Mutating a minibinder against a Pandoraea DUF5076 domain-containing protein

Target sequence: MHACPIPDAVLADDDAVEMLRVWTAEKTMYCSMKVGMYQETRKVSEEAVWGVILADVARQVSDALRQANPDTEADSLAMVRDHFLNELRAPSLLSTEDAPPQRH

Starting binder: QQVERGPMTRSERRFMVTQMLRILLREAGARVSAAEFERLFRALYREEFGADPDAAADADADADDAGYVYYYTLPRRLP

Predicted structure:
């Protein structure tokens, strides 16, 4: 098993919640996630919440990258952000996906 | 693909309200102390669920412990 360890702070918190788990297996990325928690409210969109979650992840990844290479001059967060936005804009035009276009 | 669905646990409700409050405060351009955040959190939680966020502190899993909604993302990648 090649799972990342659970942080000690999470293990100590009876109110901790796992929102996302990401795996690469068989050359495919798989995600497990909780969805639908905001269906009964109109105060915020669930999309906005996922935006916040993903931004928190991007910041933590960027911090880890800088810690792993403290001599870098790179702006890790800006690079992560730019590549993330590029993948959202054109994920399949340069990489072949087998899924056909969706009807909506 | 959706695998399981049911009512949120107390922990999930607390997480939901926390993120909701973060977003609402940002949209209002507001900064609040930790104490004010806690007070607003409790008010918002009661508004959404009609319950005290600390109700029955030793009541952990109940009959409504739901499970999870899952999605699979299956991008194909060249080796």
């Amino acid at each position: 098993m090649h799972a990342c360890p659970i942080p000690d702070a999470v293990l100590a918190d009876d109110d901790a919640v796992e929102m996302l788990r990401v795996w690469t297996a068989e050359k495919t990325m798989y995600c497990s996630m909780k969805v639908g928690m905001y269906q009964e409210t109109r105060k915020v969109s669930e999309e906005a919440v996922w935006g916040v979650i993903l931004a928190d992840v991007a910041r933590q990844v960027s911090d880890a990258l800088r810690q792993a290479n403290p001599d870098t001059e790179a702006d890790s967060l800006a690079m992560v952000r730019d590549h993330f936005l590029n993948e959202l804009r054109a994920p399949s035009l340069l990489s072949t996906e087998d899924a056909p276009p969706q009807r909506h | 693909q959706q695998v399981e669905r049911g009512p949120m646990t107390r922990s999930e409700r607390r997480f939901m309200v926390t993120q909701m409050l973060r977003i609402l405060l940002r949209e209002a351009g507001a900064r609040v102390s930790a104490a004010e955040f806690e007070r607003l959190f409790r008010a918002l939680y009661r508004e959404e669920f009609g319950a005290d966020p600390d109700a029955a502190a030793d009541a952990d899993a109940d009959a409504d412990d739901a499970g999870y909604v899952y999605y699979y993302t299956l991008p194909r990648r060249l080796p």

All structures and outcomes here are computed predictions, unconfirmed by experiment.

Problem 1. How does the binder fare with alanine in place of its Leu44 and arginine in place of its Glu48?

Solution. It roughly ties in silico, so the start remains the running best. Both positions, on the binder's second helix, let go of target Lys43, suggesting that their packing and salt bridge are dispensable.

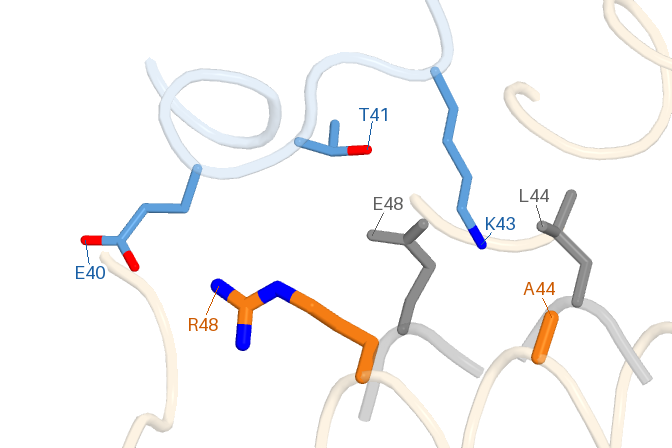
Arginine and alanine in place of Glu48 and Leu44 (old gray, new orange), with target Glu40, Thr41 and Lys43 (blue). Each close-up shows one of several predicted models, with close polar atoms joined by dashes; some don't hold up in repeat predictions, and the text doesn't count them.

Problem 2. What follows from valine in place of Ile23 and asparagine in place of Pro79?

Solution. This step outperforms the start in silico and becomes the running best. On the first helix, the smaller valine keeps target Val44, Ala48 and Val49, while binder Arg22 takes over packing against target Val52. Position 79 has no lasting contact, but neither mutation is tested alone.

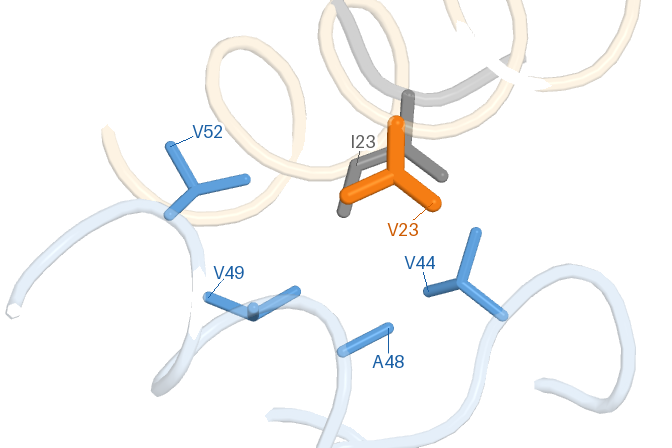
Valine in place of Ile23, with target Val44, Ala48, Val49 and Val52.

Problem 3. What about alanine in place of Arg14, tyrosine in place of Arg22 and valine in place of Thr73?

Solution. The design greatly underperforms the running best in silico. The arginines' salt bridges to target Asp15 and Asp56 vanish, position 73 leaves target Tyr30, and the binder shifts. Lost charge pairing plausibly contributes.

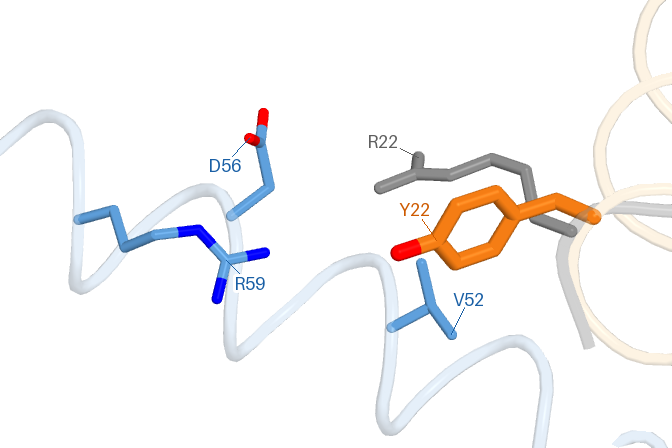
Tyrosine in place of Arg22, with target Val52, Asp56 and Arg59.

Problem 4. How do tryptophan in place of Phe15 and methionine in place of Glu48 fare?

Solution. They underperform by a wide margin in silico. Tryptophan reaches more hydrophobic target residues, but binder Met16 and Arg22 lose packing. Since step 1 tolerates losing Glu48's salt bridge, the bulky ring is the likelier cause.

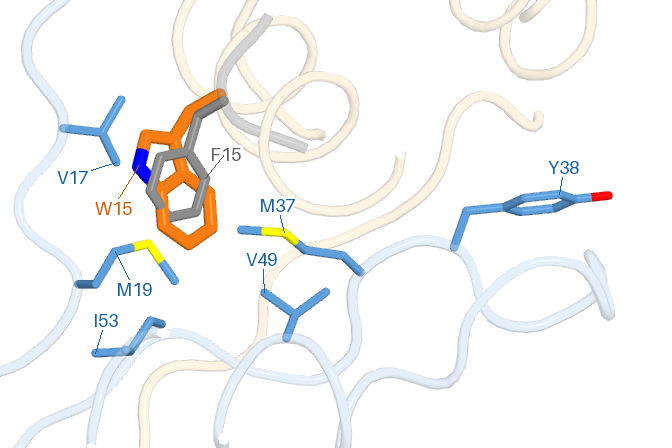
Tryptophan in place of Phe15, with target Val17, Met19, Val49 and Ile53.

Problem 5. What happens with serine in place of Arg10 and phenylalanine in place of Tyr71?

Solution. The pair underperforms in silico. Phenylalanine, on the binder's second strand, still rests against target Lys34, so the cost may lie in losing Arg10's salt bridge to target Asp15.

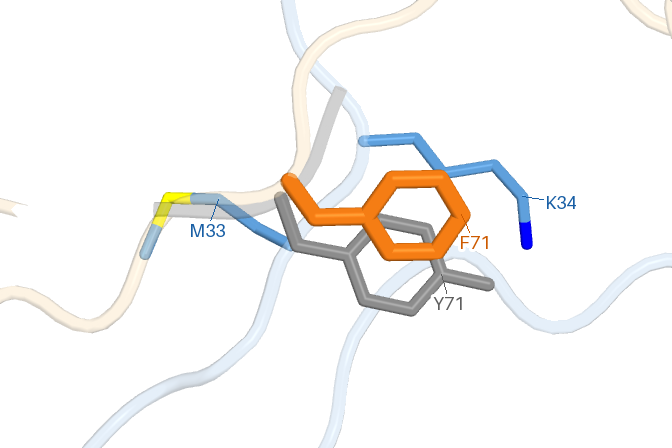
Phenylalanine in place of Tyr71, with target Met33 and Lys34.

Problem 6. What about aspartate in place of Gln19, isoleucine in place of Leu44 and phenylalanine in place of Tyr71?

Solution. In silico, this step underperforms badly. Isoleucine keeps target Lys43, but phenylalanine leaves target Lys34, and aspartate only grazes target Val49, where glutamine packed. A short, charged side chain probably suits that hydrophobic patch poorly.

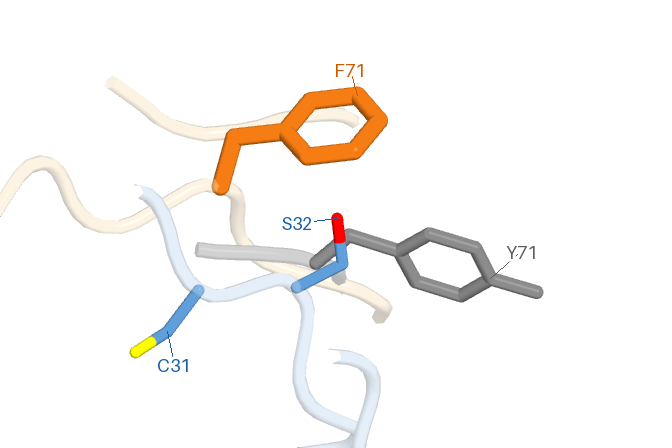
Phenylalanine in place of Tyr71, with target Cys31 and Ser32 and the old binder overlaid on the new pose.

Problem 7. What comes of proline in place of Glu12, alanine in place of Gly67 and leucine in place of Tyr68?

Solution. Together they underperform in silico. Positions 67 and 68 had only glancing contacts, whereas proline gives up a salt bridge to target Lys34 and may strain the first helix. Binder Tyr72 also loses its backbone hydrogen bond to target Met33.

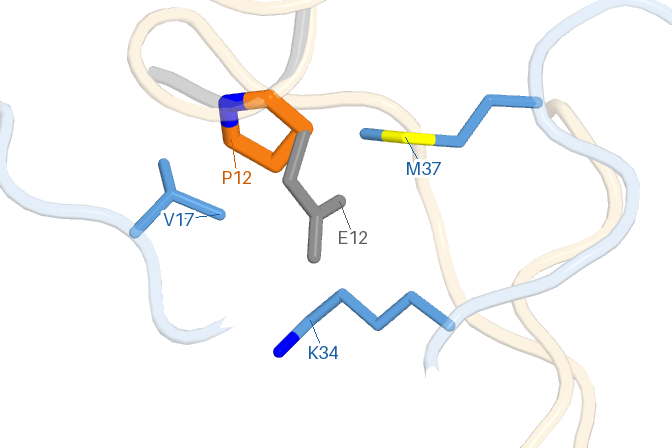
Proline in place of Glu12, with target Val17, Lys34 and Met37.

Problem 8. How do methionine in place of Gln19, valine in place of Tyr72 and isoleucine in place of Leu74 fare?

Solution. They outperform the running best in silico, and all three carry forward. Methionine keeps target Val49 and adds target Val52, plausibly matching that hydrophobic helix face better than polar glutamine. The strand mutations preserve backbone hydrogen bonds to target Met33 and Cys31 and may also contribute.

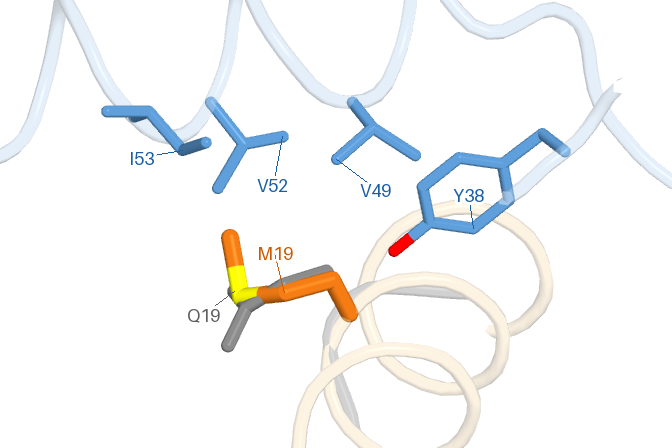
Methionine in place of Gln19, with target Val49 and Val52.

Problem 9. What about arginine in place of Gly6, glutamate in place of Met20 and aspartate in place of Tyr70?

Solution. The result underperforms in silico. Arginine approaches the like-charged target Lys34, while aspartate keeps the backbone bond to target Val35. Glutamate hydrogen-bonds to target Thr41 but sets a charge against target Val44, possibly at a cost.

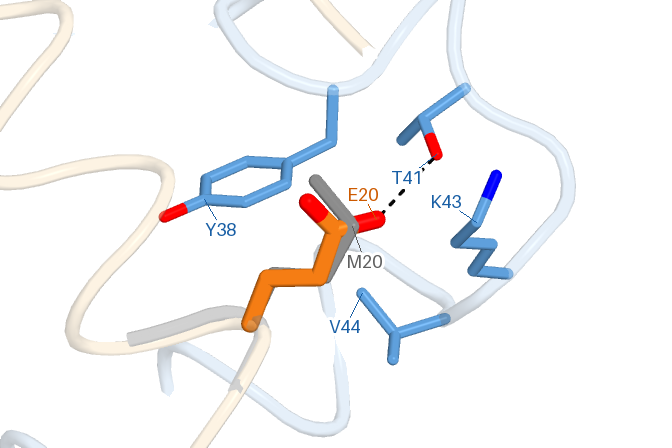
Glutamate in place of Met20, with target Thr41, Lys43 and Val44.

Problem 10. What happens with glutamate in place of Met20 and aspartate in place of both Tyr70 and Tyr71?

Solution. This also underperforms in silico. Binder Asp71 trades packing for a salt bridge with target Lys34, Asp70 stops packing against target Val35, and Glu20 again bonds to target Thr41. The new polar contacts apparently cannot replace the lost hydrophobic surface.

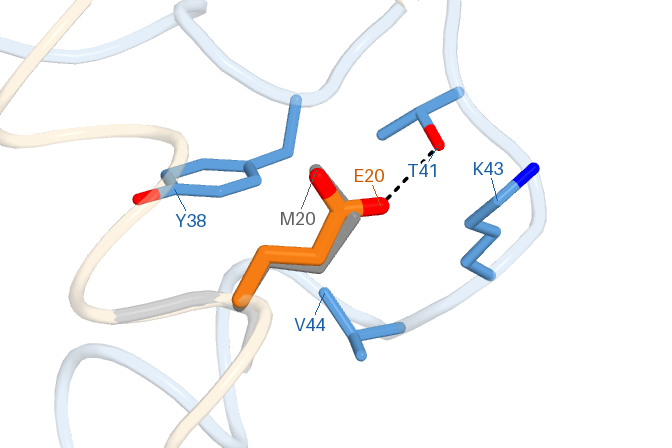
Glutamate in place of Met20, with target Tyr38, Thr41 and Val44.

Problem 11. How do lysine in place of Arg14 and glutamate in place of Met20 fare?

Solution. In silico, they underperform. Lysine preserves the salt bridge to target Asp15. Binder Glu20, again against target Val44, is common to three setbacks, suggesting that this site prefers uncharged methionine.

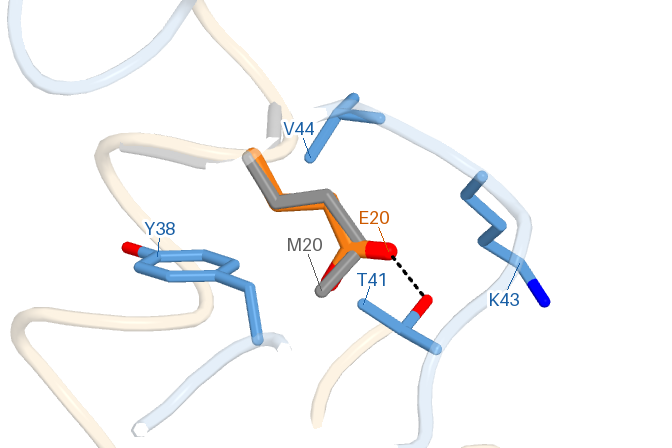
Glutamate in place of Met20, with target Lys43 and Val44.

Problem 12. What follows from isoleucine in place of binder Met19 and methionine in place of Arg26?

Solution. The design underperforms in silico. Isoleucine still meets target Val49 and Val52, and position 26 loses only a faint touch on target Ala48. The contacts leave this unexplained.

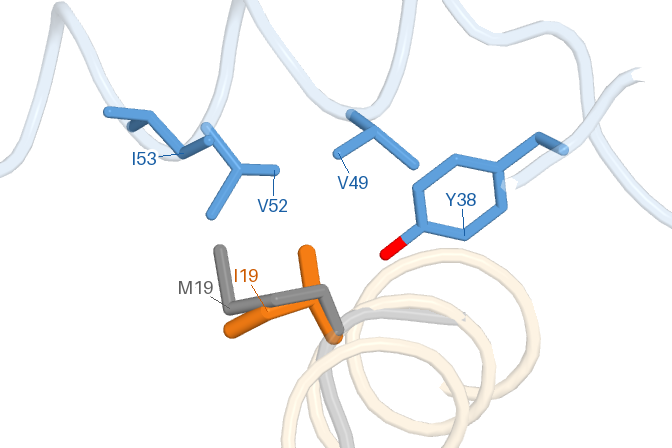
Isoleucine in place of binder Met19, with target Val49 and Val52.

Problem 13. What about valine in place of Met16, glutamate in place of Leu44 and isoleucine in place of Pro75?

Solution. This step underperforms heavily in silico. Glutamate gains a salt bridge to target Lys43, but valine loses target Thr41 and a backbone hydrogen bond to target Tyr38, and isoleucine only brushes target Tyr30, where proline packed. Those losses probably outweigh the gain.

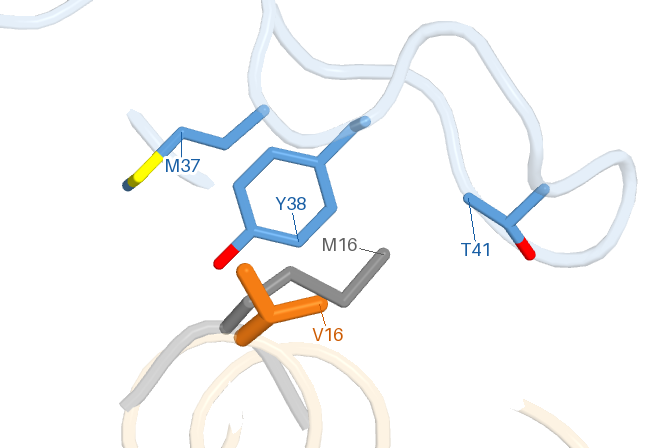
Valine in place of Met16, with target Met37, Tyr38 and Thr41.

Problem 14. What comes of tyrosine in place of Glu12 and leucine in place of Met20?

Solution. The pair greatly underperforms in silico. Tyrosine hydrogen-bonds to target Gly36 but forfeits the salt bridge to target Lys34, and leucine loses target Lys43. Binder Met8 and Met16 both leave target Met37, suggesting wider disruption.

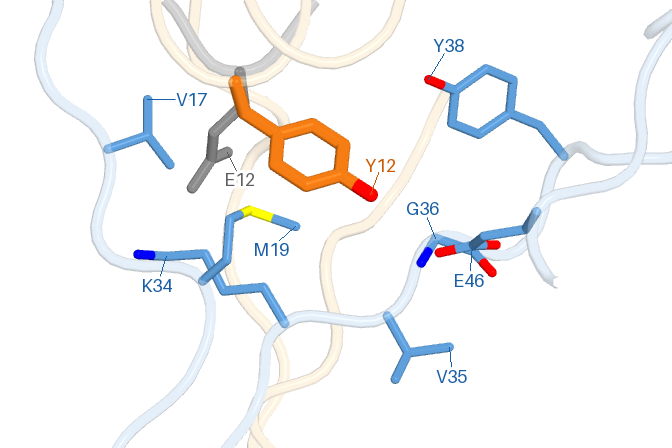
Tyrosine in place of Glu12, with target Met19, Lys34 and Gly36.

Problem 15. How do tyrosine in place of binder Met19 and tryptophan in place of Leu78 fare?

Solution. They about match the running best in silico and are not kept. Tyrosine adds target Ile53 and a hydrogen bond to target Asp56. Tryptophan, in the binder's tail, trades target Thr28 and Met29 for Thr24 and Leu93. Both rings may be tolerated, or their effects may cancel.

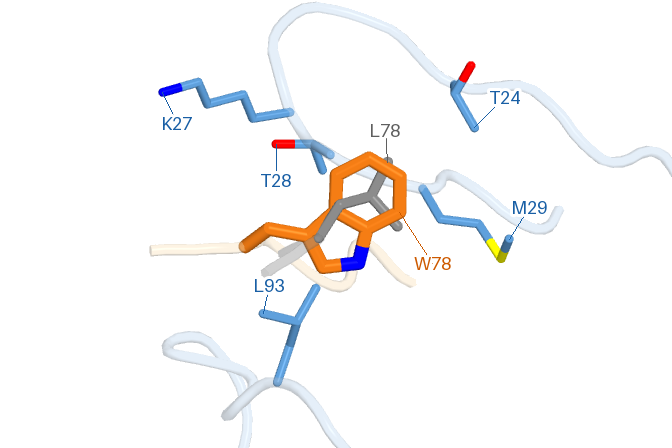
Tryptophan in place of Leu78, with target Thr24, Lys27 and Leu93.

Problem 16. What about asparagine in place of Ser11, lysine in place of Arg22 and tyrosine in place of Arg76?

Solution. In silico, the design underperforms severely. Tyrosine gains packing on target Leu93 through Ser95, but asparagine drops a hydrogen bond to target Asp15 and lysine misses target Asp56. Positive charge alone seems insufficient to hold that salt bridge.

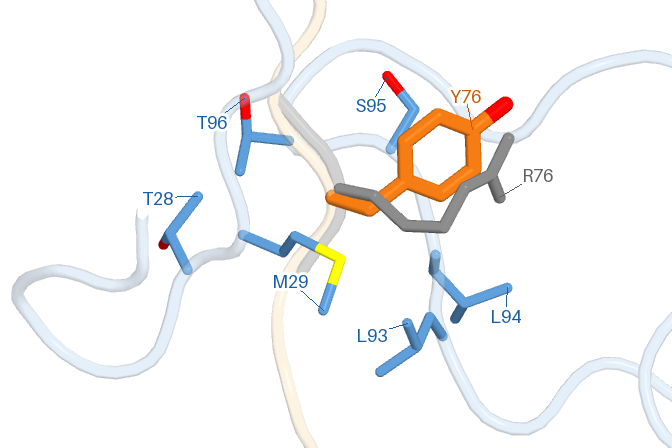
Tyrosine in place of Arg76, with target Leu93, Leu94 and Ser95.

Problem 17. What happens with glutamate in place of Tyr68 and methionine in place of Arg76?

Solution. These strand mutations underperform in silico. Position 68 still only skims the target, while methionine keeps the backbone bond to target Met29 and adds target Leu93. The contacts offer no clear reason.

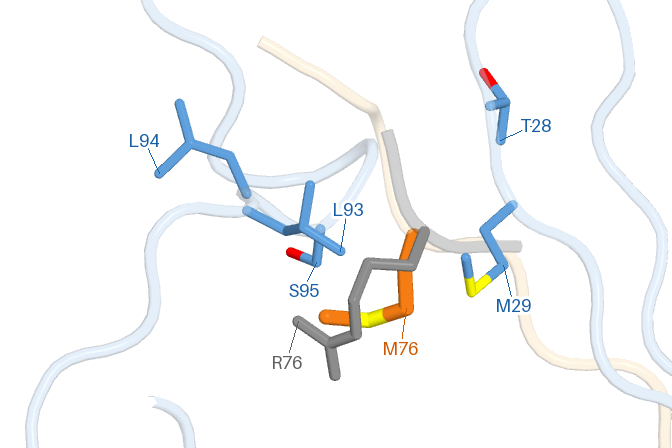
Methionine in place of Arg76, with target Met29 and Leu93.

Problem 18. What follows from tyrosine in place of Ser11, isoleucine in place of Glu12 and leucine in place of Glu48?

Solution. They underperform by a large margin in silico. Hydrogen bonds to target Asp14 and Asp15 disappear, as do salt bridges to target Lys34 and Lys43. Given step 1, the losses at positions 11 and 12 probably matter most.

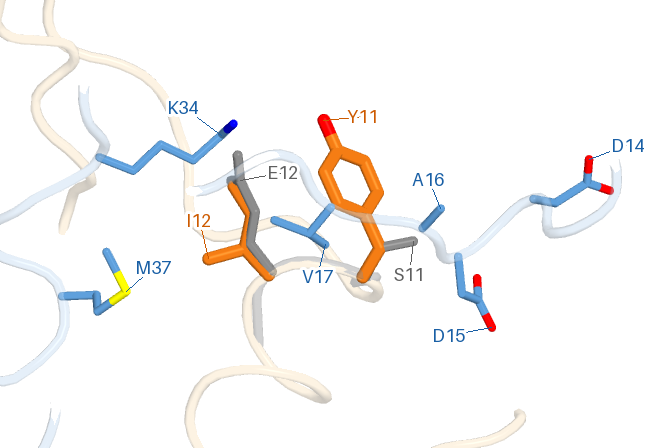
Tyrosine and isoleucine in place of Ser11 and Glu12, with target Asp14, Asp15 and Lys34.

Problem 19. How do arginine in place of Gly6 and proline in place of Arg77 fare?

Solution. The pair outperforms the running best in silico and is kept. Position 6 has no lasting contact, and position 77 still just grazes target Lys27 and Thr28, so contacts do not explain the gain. Proline might stiffen the strand's end.

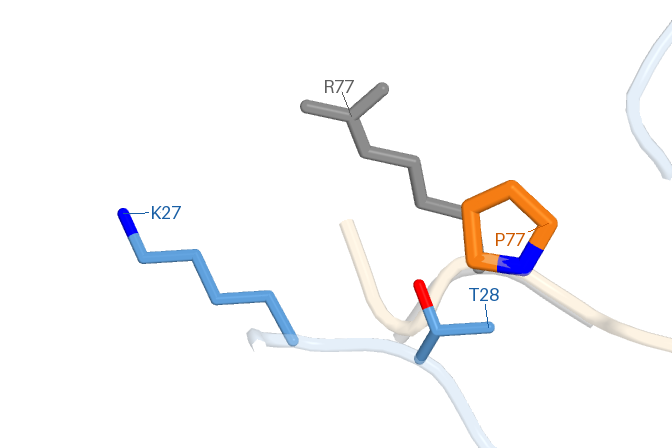
Proline in place of Arg77, with target Lys27 and Thr28.

The overall best combines steps 2, 8 and 19, has a confidently predicted interface and far outperforms the start in silico: QQVERRPMTRSERRFMVTMMLRVLLREAGARVSAAEFERLFRALYREEFGADPDAAADADADADDAGYVYYVTIPRPLN

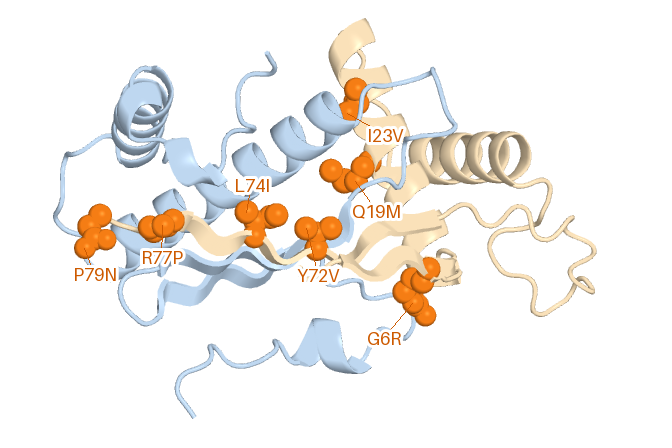
The final complex, target pale blue and binder pale orange, with side chains changed from the start as orange spheres.

The predictions favor a first helix with hydrophobic Phe15, Met16, Met19, Met20 and Val23 covering the target surface around Met37, Tyr38, Val44, Val49, Val52 and Ile53. Polar partners flank them: binder Arg10, Ser11 and Arg14 meet target Asp15, binder Glu12 meets target Lys34, and binder Arg22 meets target Asp56. Binder positions 70, 72, 74 and 76 pair through the backbone with target Val35, Met33, Cys31 and Met29, and the favored design also carries Arg6 and Pro77.

Because mutations come in groups, individual preferences remain inferences. The predictions argue against acidic residues at binder positions 19 and 20, a bulkier ring at 15, a shorter side chain at 16, and trading the first helix's salt bridges and hydrogen bonds for extra packing.